# Tuning a nanobody against the BMX PH domain

The target is the PH domain of mouse cytoplasmic tyrosine-protein kinase BMX.

Target sequence: KSILEELLLKKSQQKKKMSPNNYKERLFVLTKTSLSYYEYDKMKRGSRKGSIEIKKIRCVEKVNLEEQTPVERQYPFQIVYKDGLLYVYASNEESRCQWLKALQKEIR

Starting nanobody, numbered sequentially along the chain: QLQLVESGGGLVQAGGSLRLSCTASGSAFAMGWFRQGPGKEREFVAYIYVLLGNTYYADSVKGRFTISRDNAKNTLYLQMNSLKSEDTAVYYCAAQGYRISDGIVWGKGTRVTVSS

A model of the two together, with the target as the first chain:
Amino acid sequence: KSILEELLLKKSQQKKKMSPNNYKERLFVLTKTSLSYYEYDKMKRGSRKGSIEIKKIRCVEKVNLEEQTPVERQYPFQIVYKDGLLYVYASNEESRCQWLKALQKEIR
Amino acid sequence: QLQLVESGGGLVQAGGSLRLSCTASGSAFAMGWFRQGPGKEREFVAYIYVLLGNTYYADSVKGRFTISRDNAKNTLYLQMNSLKSEDTAVYYCAAQGYRISDGIVWGKGTRVTVSS
């Protein structure tokens, strides 16, 4: 039923203007109808932290983000949807490309 | 294929300390320690997210055990202090890759015996 399931980093929304960027490890699950992400604790799936309907995703693309440790060697892409934007970080280029291809196929 | 090799187990008196090591042959998203005592099921001890470094502990070991990692050596450590007889177990290193479907990779284990 799921098309892809992978542990990726997501950039968290900043609470204060002076706050440093905050990143979270999430289990991302892509289906034909949704992209969802979950807490992943103690090697088990936890609670759902968010879900975006595929029909609401407008585009997905690679991005260049000038960031420091710990994410400086990660491979970011963005997901632009009706109600906002997600920055997601893959561990390598192959994974980033696989997610872009899968998402682009499902949003067409 | 990811491989895990543990070392550092042995016999130690109650109240003593011991440090376990686990060297990984490749990358992992998270690594951890589990243990199995005599006649018991394997139980979670501690784990660490490799990139962000967040750590988690079982309640029974909080404050006594410390998990850490040397990124340059790709080596996971478990520092065990204030050991108790109930800590006697085979300790297993475990690694979770980025794809959940790949499952958890387990080491062969290293035996820790805490004498009274």

Every structure and outcome here is computed, and none is measured.

## L51Y

Problem: Binder L51 rests against target L9, P70 and Q74. What does tyrosine do here?

Solution: It is predicted to weaken binding, so the parent stays. No reliable pose emerges, but the larger ring may crowd this patch.

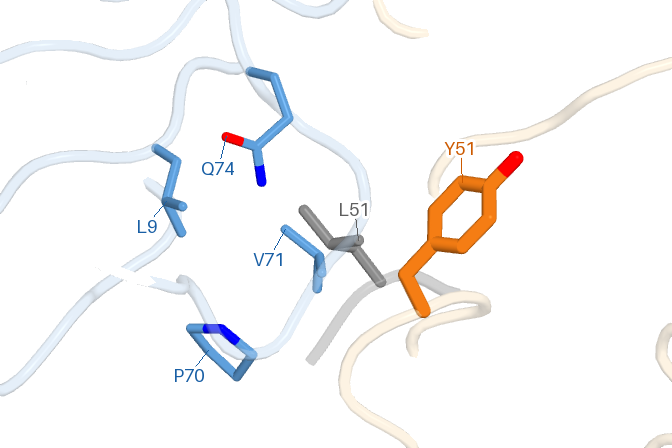
L51Y, with the old side chain gray, the new one orange, and target L9, P70, V71 and Q74 blue. Dashes in these pictures mark polar contacts in a single prediction; only those that persist from model to model count as bonds in the text.

## I100P

Problem: Binder I100 contacts target L7, L27 and Y40. How does proline compare?

Solution: Predicted affinity rises, and this mutant becomes the parent. Proline keeps the same partners, so the benefit may come from its ring restricting the loop's backbone.

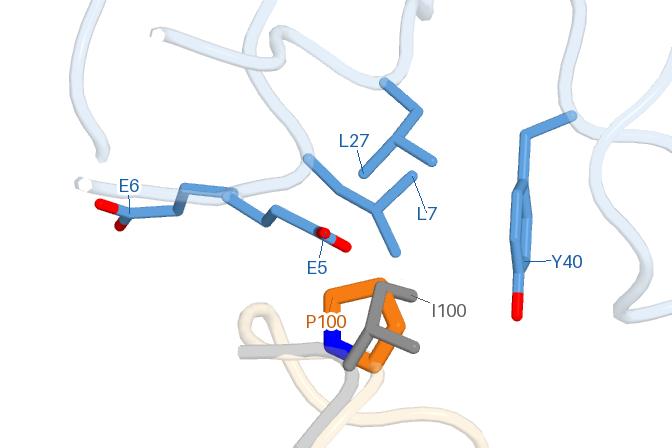
I100P beside target L7, L27 and Y40.

## P100M

Problem: Binder P100 now occupies that patch of target L7, L27 and Y40. What if it becomes methionine?

Solution: Computed binding goes down sharply, and proline stays. The pose is uncertain, though a long, flexible side chain plausibly gives up the shape that proline imposes.

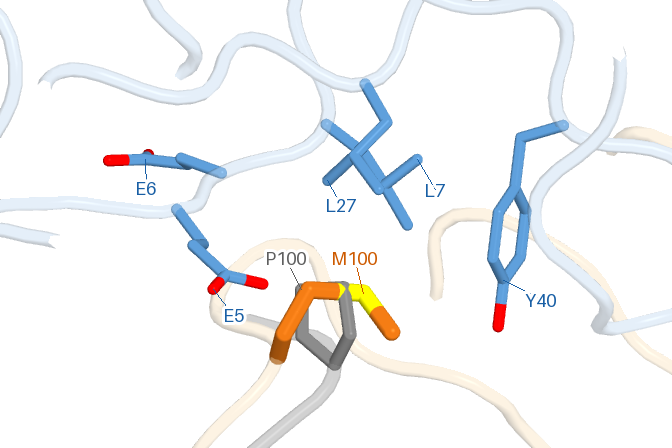
P100M beside target L7, L27 and Y40.

## F29R

Problem: Binder F29 lies against target L7 and E25. How does arginine fare?

Solution: The mutant is a poorer predicted binder and is dropped. It cannot be placed confidently. Arginine could in principle pair with E25, but nonpolar contact with L7 may matter more.

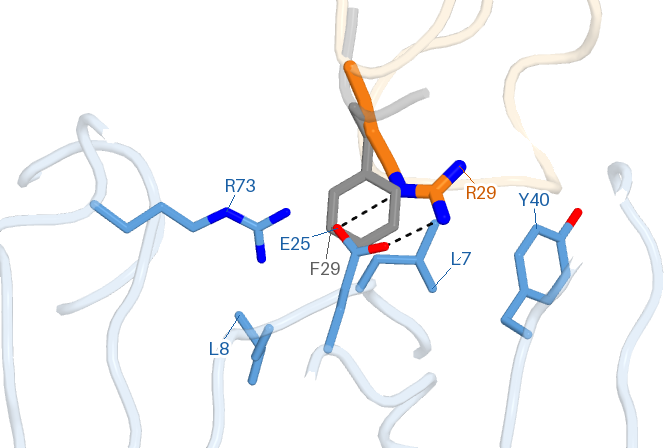
F29R near target L7, L8, E25 and Y40.

## Y98H

Problem: Binder Y98 touches target S91 and makes a backbone-to-backbone hydrogen bond with target L7. What happens with histidine?

Solution: Predicted affinity falls, so tyrosine remains. Histidine preserves the backbone bond but trades S91 for target E6, apparently without enough compensation.

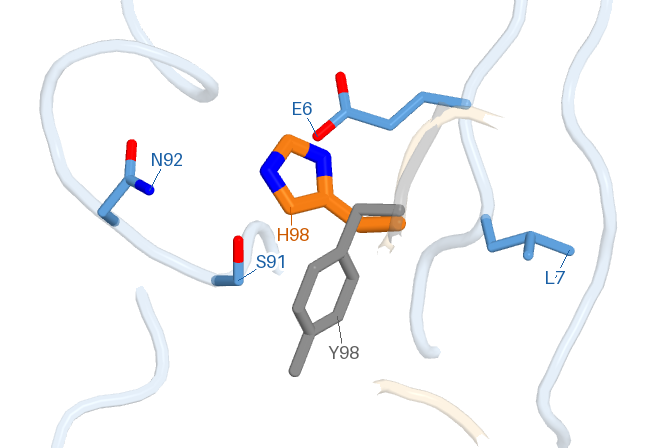
Y98H near target E6, L7 and S91.

## Y47F and L52F

Problem: Binder Y47 meets target K42 and M43, while binder L52 meets target L9, Y23, E25 and P70. What if both become phenylalanine?

Solution: The pair is expected to reduce affinity and is discarded. F47 retains only M43, and F52 only L9 and E25. Thinner packing may be responsible, but this mutant cannot separate the changes.

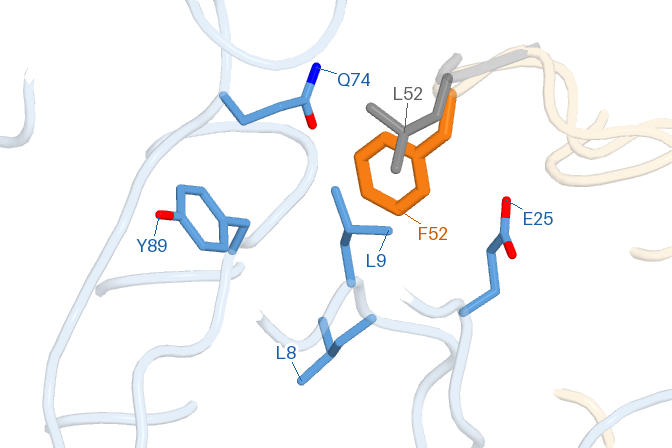
L52F near target L9, E25 and Q74, with the old binder overlaid on the new pose.

## A30Y

Problem: Binder A30 grazes target M43. What does tyrosine bring?

Solution: Computed binding goes down, and alanine stays. With no dependable pose, a shortage of room is only a guess.

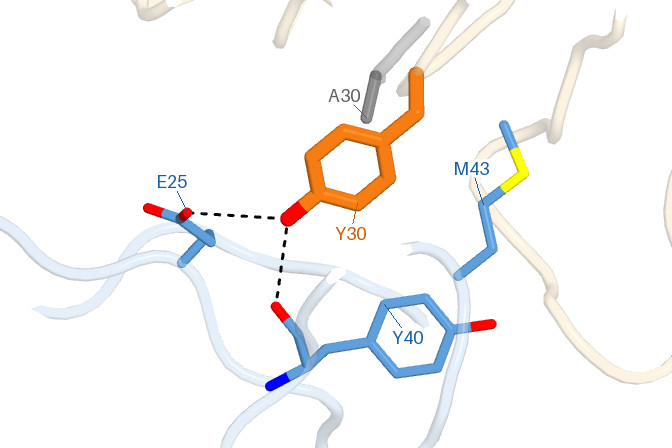
A30Y near target E25, Y40 and M43.

## A30N and G97V

Problem: Binder A30 and G97 lightly brush target M43 and L7, respectively. How do asparagine and valine compare?

Solution: Together they are predicted to weaken binding, leaving the parent in place. No trustworthy pose explains why, though both positions may prefer small residues.

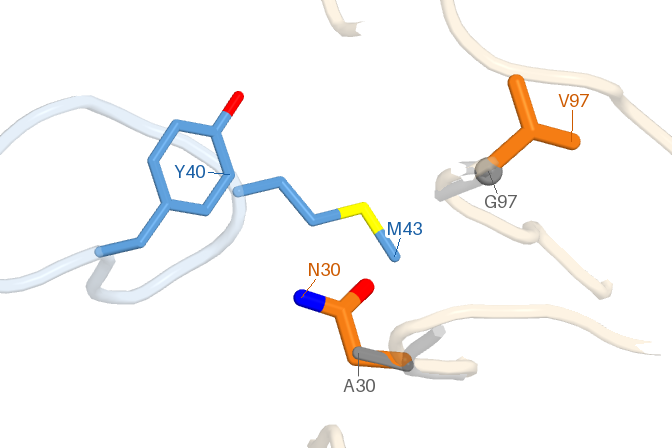
A30N and G97V with target Y40 and M43.

## Y98G and I104P

Problem: Binder Y98 contacts target S91 and the L7 backbone, while binder I104 leans on target M43. What follows from glycine at 98 and proline at 104?

Solution: Predicted affinity falls, and neither is kept. The backbone bond and M43 contact survive, but the S91 contact goes. Elsewhere, binder Y47 leaves target K42, binder L51 leaves target L9, and binder Q96 loses its hydrogen bond to target Y40. Altered backbone flexibility may be unsettling the wider interface.

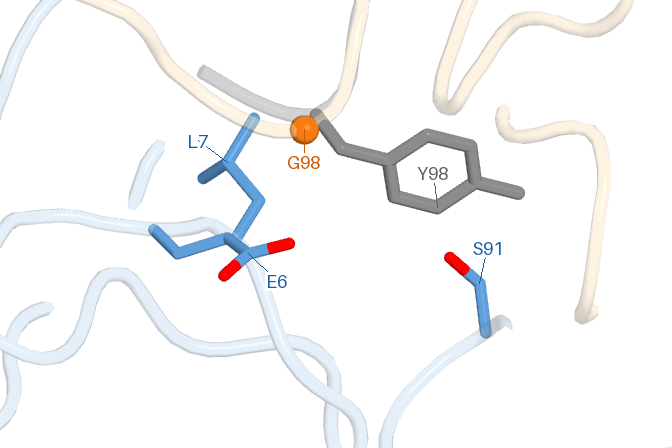
Y98G near target E6, L7 and S91.

## G32A and Y49F

Problem: Binder G32 skims target M43. Binder Y49 rests on target E25 and hydrogen-bonds to target D41 and the Y40 backbone. What comes of adding a methyl at 32 and removing the hydroxyl at 49?

Solution: The mutant is a better predicted binder and becomes the parent. A32 still only skims M43, F49 keeps E25 without the hydrogen bonds, and binder A94 loses M43. These contacts do not explain the gain, and neither change can be credited alone.

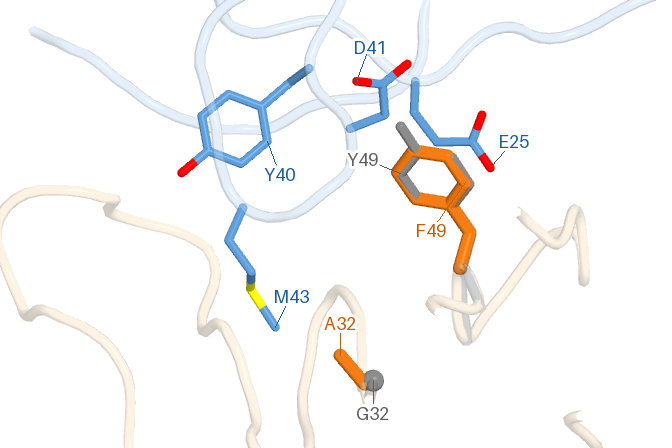
Y49F and G32A with target E25, Y40, D41 and M43.

## G97M

Problem: Binder G97 scarcely reaches target L7. What does methionine do?

Solution: It is expected to reduce affinity, so glycine stays. M97 hardly touches L7 either. Binder P100 trades target L7 for E5, and binder R99 gains target E6, suggesting that the loop shifts to accommodate a side chain.

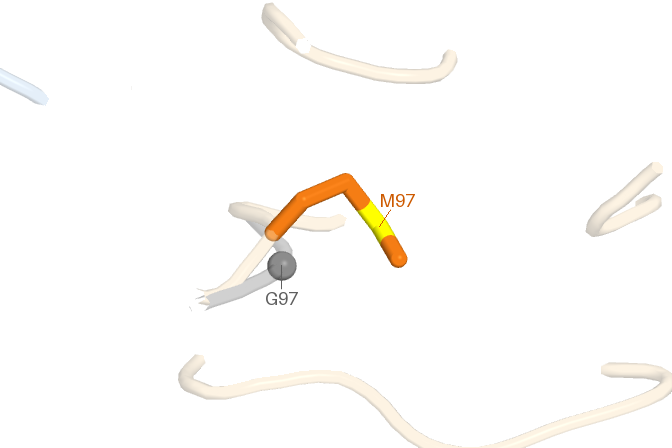
G97M, with no target residue close enough to draw.

## Y56N

Problem: Binder Y56 has no consistent contact with the target. Does asparagine make a difference?

Solution: Computed binding goes up, and the change carries forward. N56 hydrogen-bonds to target D41 and lies against D41 and K42, while binder N54 gains a hydrogen bond to target E25. A short amide seems to suit this charged surface.

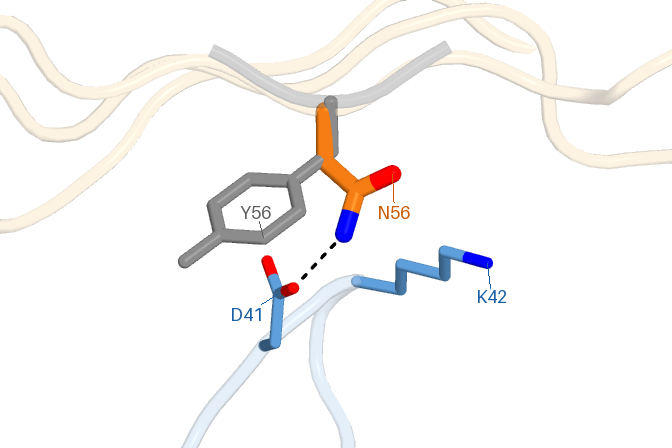
Y56N beside target D41 and K42.

## A32I

Problem: Binder A32 makes glancing contact with target M43. How does isoleucine fare?

Solution: Predicted affinity falls, and alanine remains. I32 does pack against M43, but binder Y47 loses target D41 and M43, and binder N54 loses its bond to target E25. The extra bulk probably displaces other contacts.

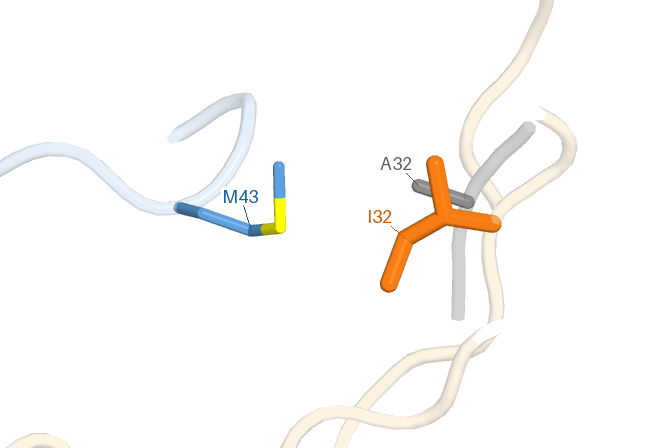
A32I beside target M43.

## L52F

Problem: Binder L52 touches target L9, Y23 and E25. What does phenylalanine do on its own?

Solution: It is predicted to weaken binding, so leucine stays. The ring keeps L9 and Y23 and reaches target P70 and V71, but leaves E25, which also loses its hydrogen bond with binder N54. Those losses may outweigh the new packing.

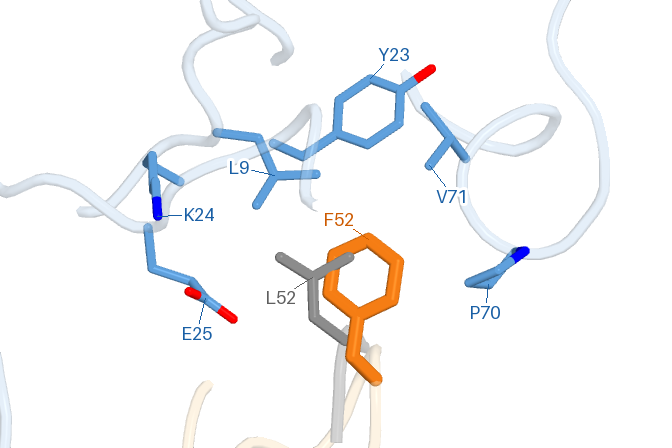
L52F among target L9, Y23, E25, P70 and V71.

## L51V and Y98S

Problem: Binder L51 meets target L9, P70 and Q74, and binder Y98 meets target S91 and the L7 backbone. How do valine and serine compare?

Solution: The pair is expected to enhance affinity and joins the parent. V51 keeps L9 and Q74. S98 keeps the backbone bond and both touches and hydrogen-bonds to target E6. Binder F29, A94 and R99 gain target L9, M43 and E6, respectively, while binder Q96 loses packing against target L7 and Y40. The new hydrogen bond may help, but neither change is tested alone.

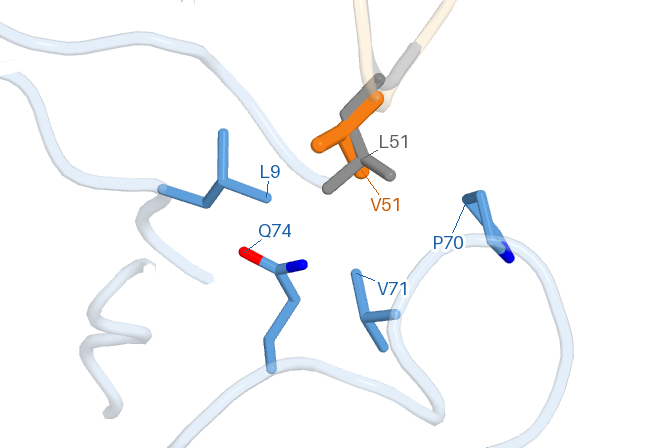
L51V near target L9, P70, V71 and Q74.

## Y47L

Problem: Binder Y47 sits against target K42 and M43. What happens with leucine?

Solution: Predicted affinity rises, giving a new parent. L47 touches only M43, while binder F49 gains target Y40 and binder N54 settles against target E25. Binder N56 loses its hydrogen bond to target D41, and binder A94 and P100 lose target M43 and L7, respectively. A smaller side chain may let the surfaces reseat, though the contacts are mixed.

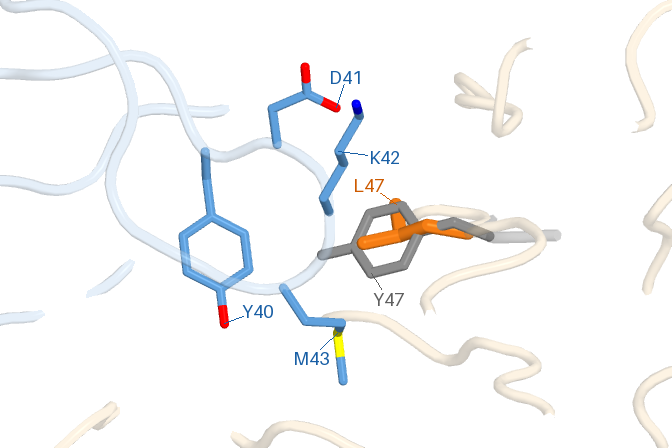
Y47L near target Y40, D41, K42 and M43.

## A32G and F49Y

Problem: Binder A32 now presses on target M43, and binder F49 on target E25 and Y40. What if both return to their starting residues?

Solution: Computed binding goes down, and the parent stands. G32 just brushes M43, and Y49 keeps E25 but swaps Y40 packing for a hydrogen bond to its backbone. Binder A94 regains M43, and binder P100 regains target L7 and Y40. Nonpolar packing at 32, 49 or both may be worth more than these gains.

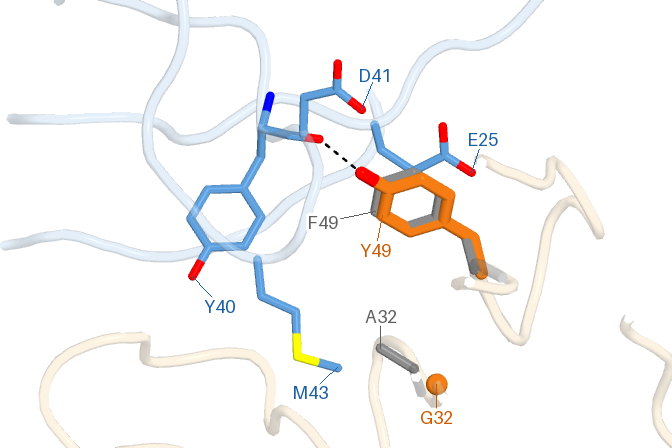
F49Y and A32G with target E25, Y40, D41 and M43.

## R99D

Problem: Binder R99 lies against target E6. How does aspartate fare?

Solution: The mutant is a far poorer predicted binder and is dropped. The pose changes, and D99 finds no steady partner. Repulsion between aspartate and the acidic E6 is a likely cause.

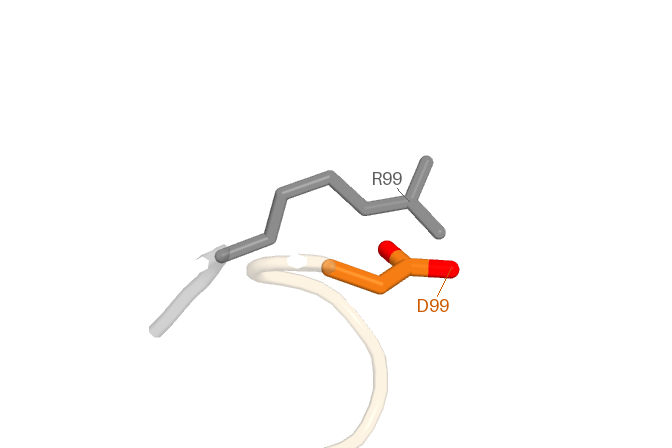
R99D, with the old binder overlaid on the new pose and no target residue close enough to draw.

## The final design

The best design carries G32A, Y47L, Y49F, L51V, Y56N, Y98S and I100P. It is a far better predicted binder than the start, with a confidently modelled interface.

Final sequence: QLQLVESGGGLVQAGGSLRLSCTASGSAFAMAWFRQGPGKEREFVALIFVVLGNTNYADSVKGRFTISRDNAKNTLYLQMNSLKSEDTAVYYCAAQGSRPSDGIVWGKGTRVTVSS

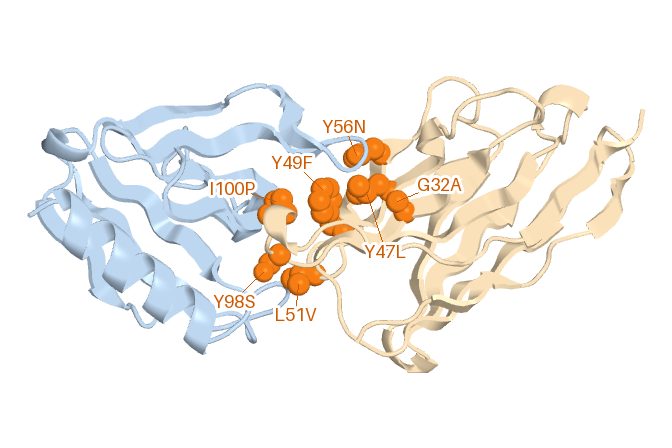
The final complex, with the target pale blue, the binder pale orange and the changed side chains as orange spheres.

## What this target wants

The predictions favor well-fitted nonpolar side chains over added bulk. Binder F29, V51 and L52 cover the area around target L9, while binder F49 lies on target E25 and Y40. Binder A32, F34, L47 and I104 surround target M43, with binder F44 against target K42. Proline is preferred at binder position 100, beside target L27.

Polar contacts complete the modelled interface. Binder N54 hydrogen-bonds to target E25, binder N56 to the target's K42 backbone, and binder Q96 to target Y40. Binder S98 bonds to target E6 and the L7 backbone, with the binder's positive R99 also against E6.

The predictions most strongly disfavor aspartate at binder position 99 and methionine at 100. They also argue against arginine at 29, aromatic rings at 51 and 52, and bulky residues at 30, 32 and 97.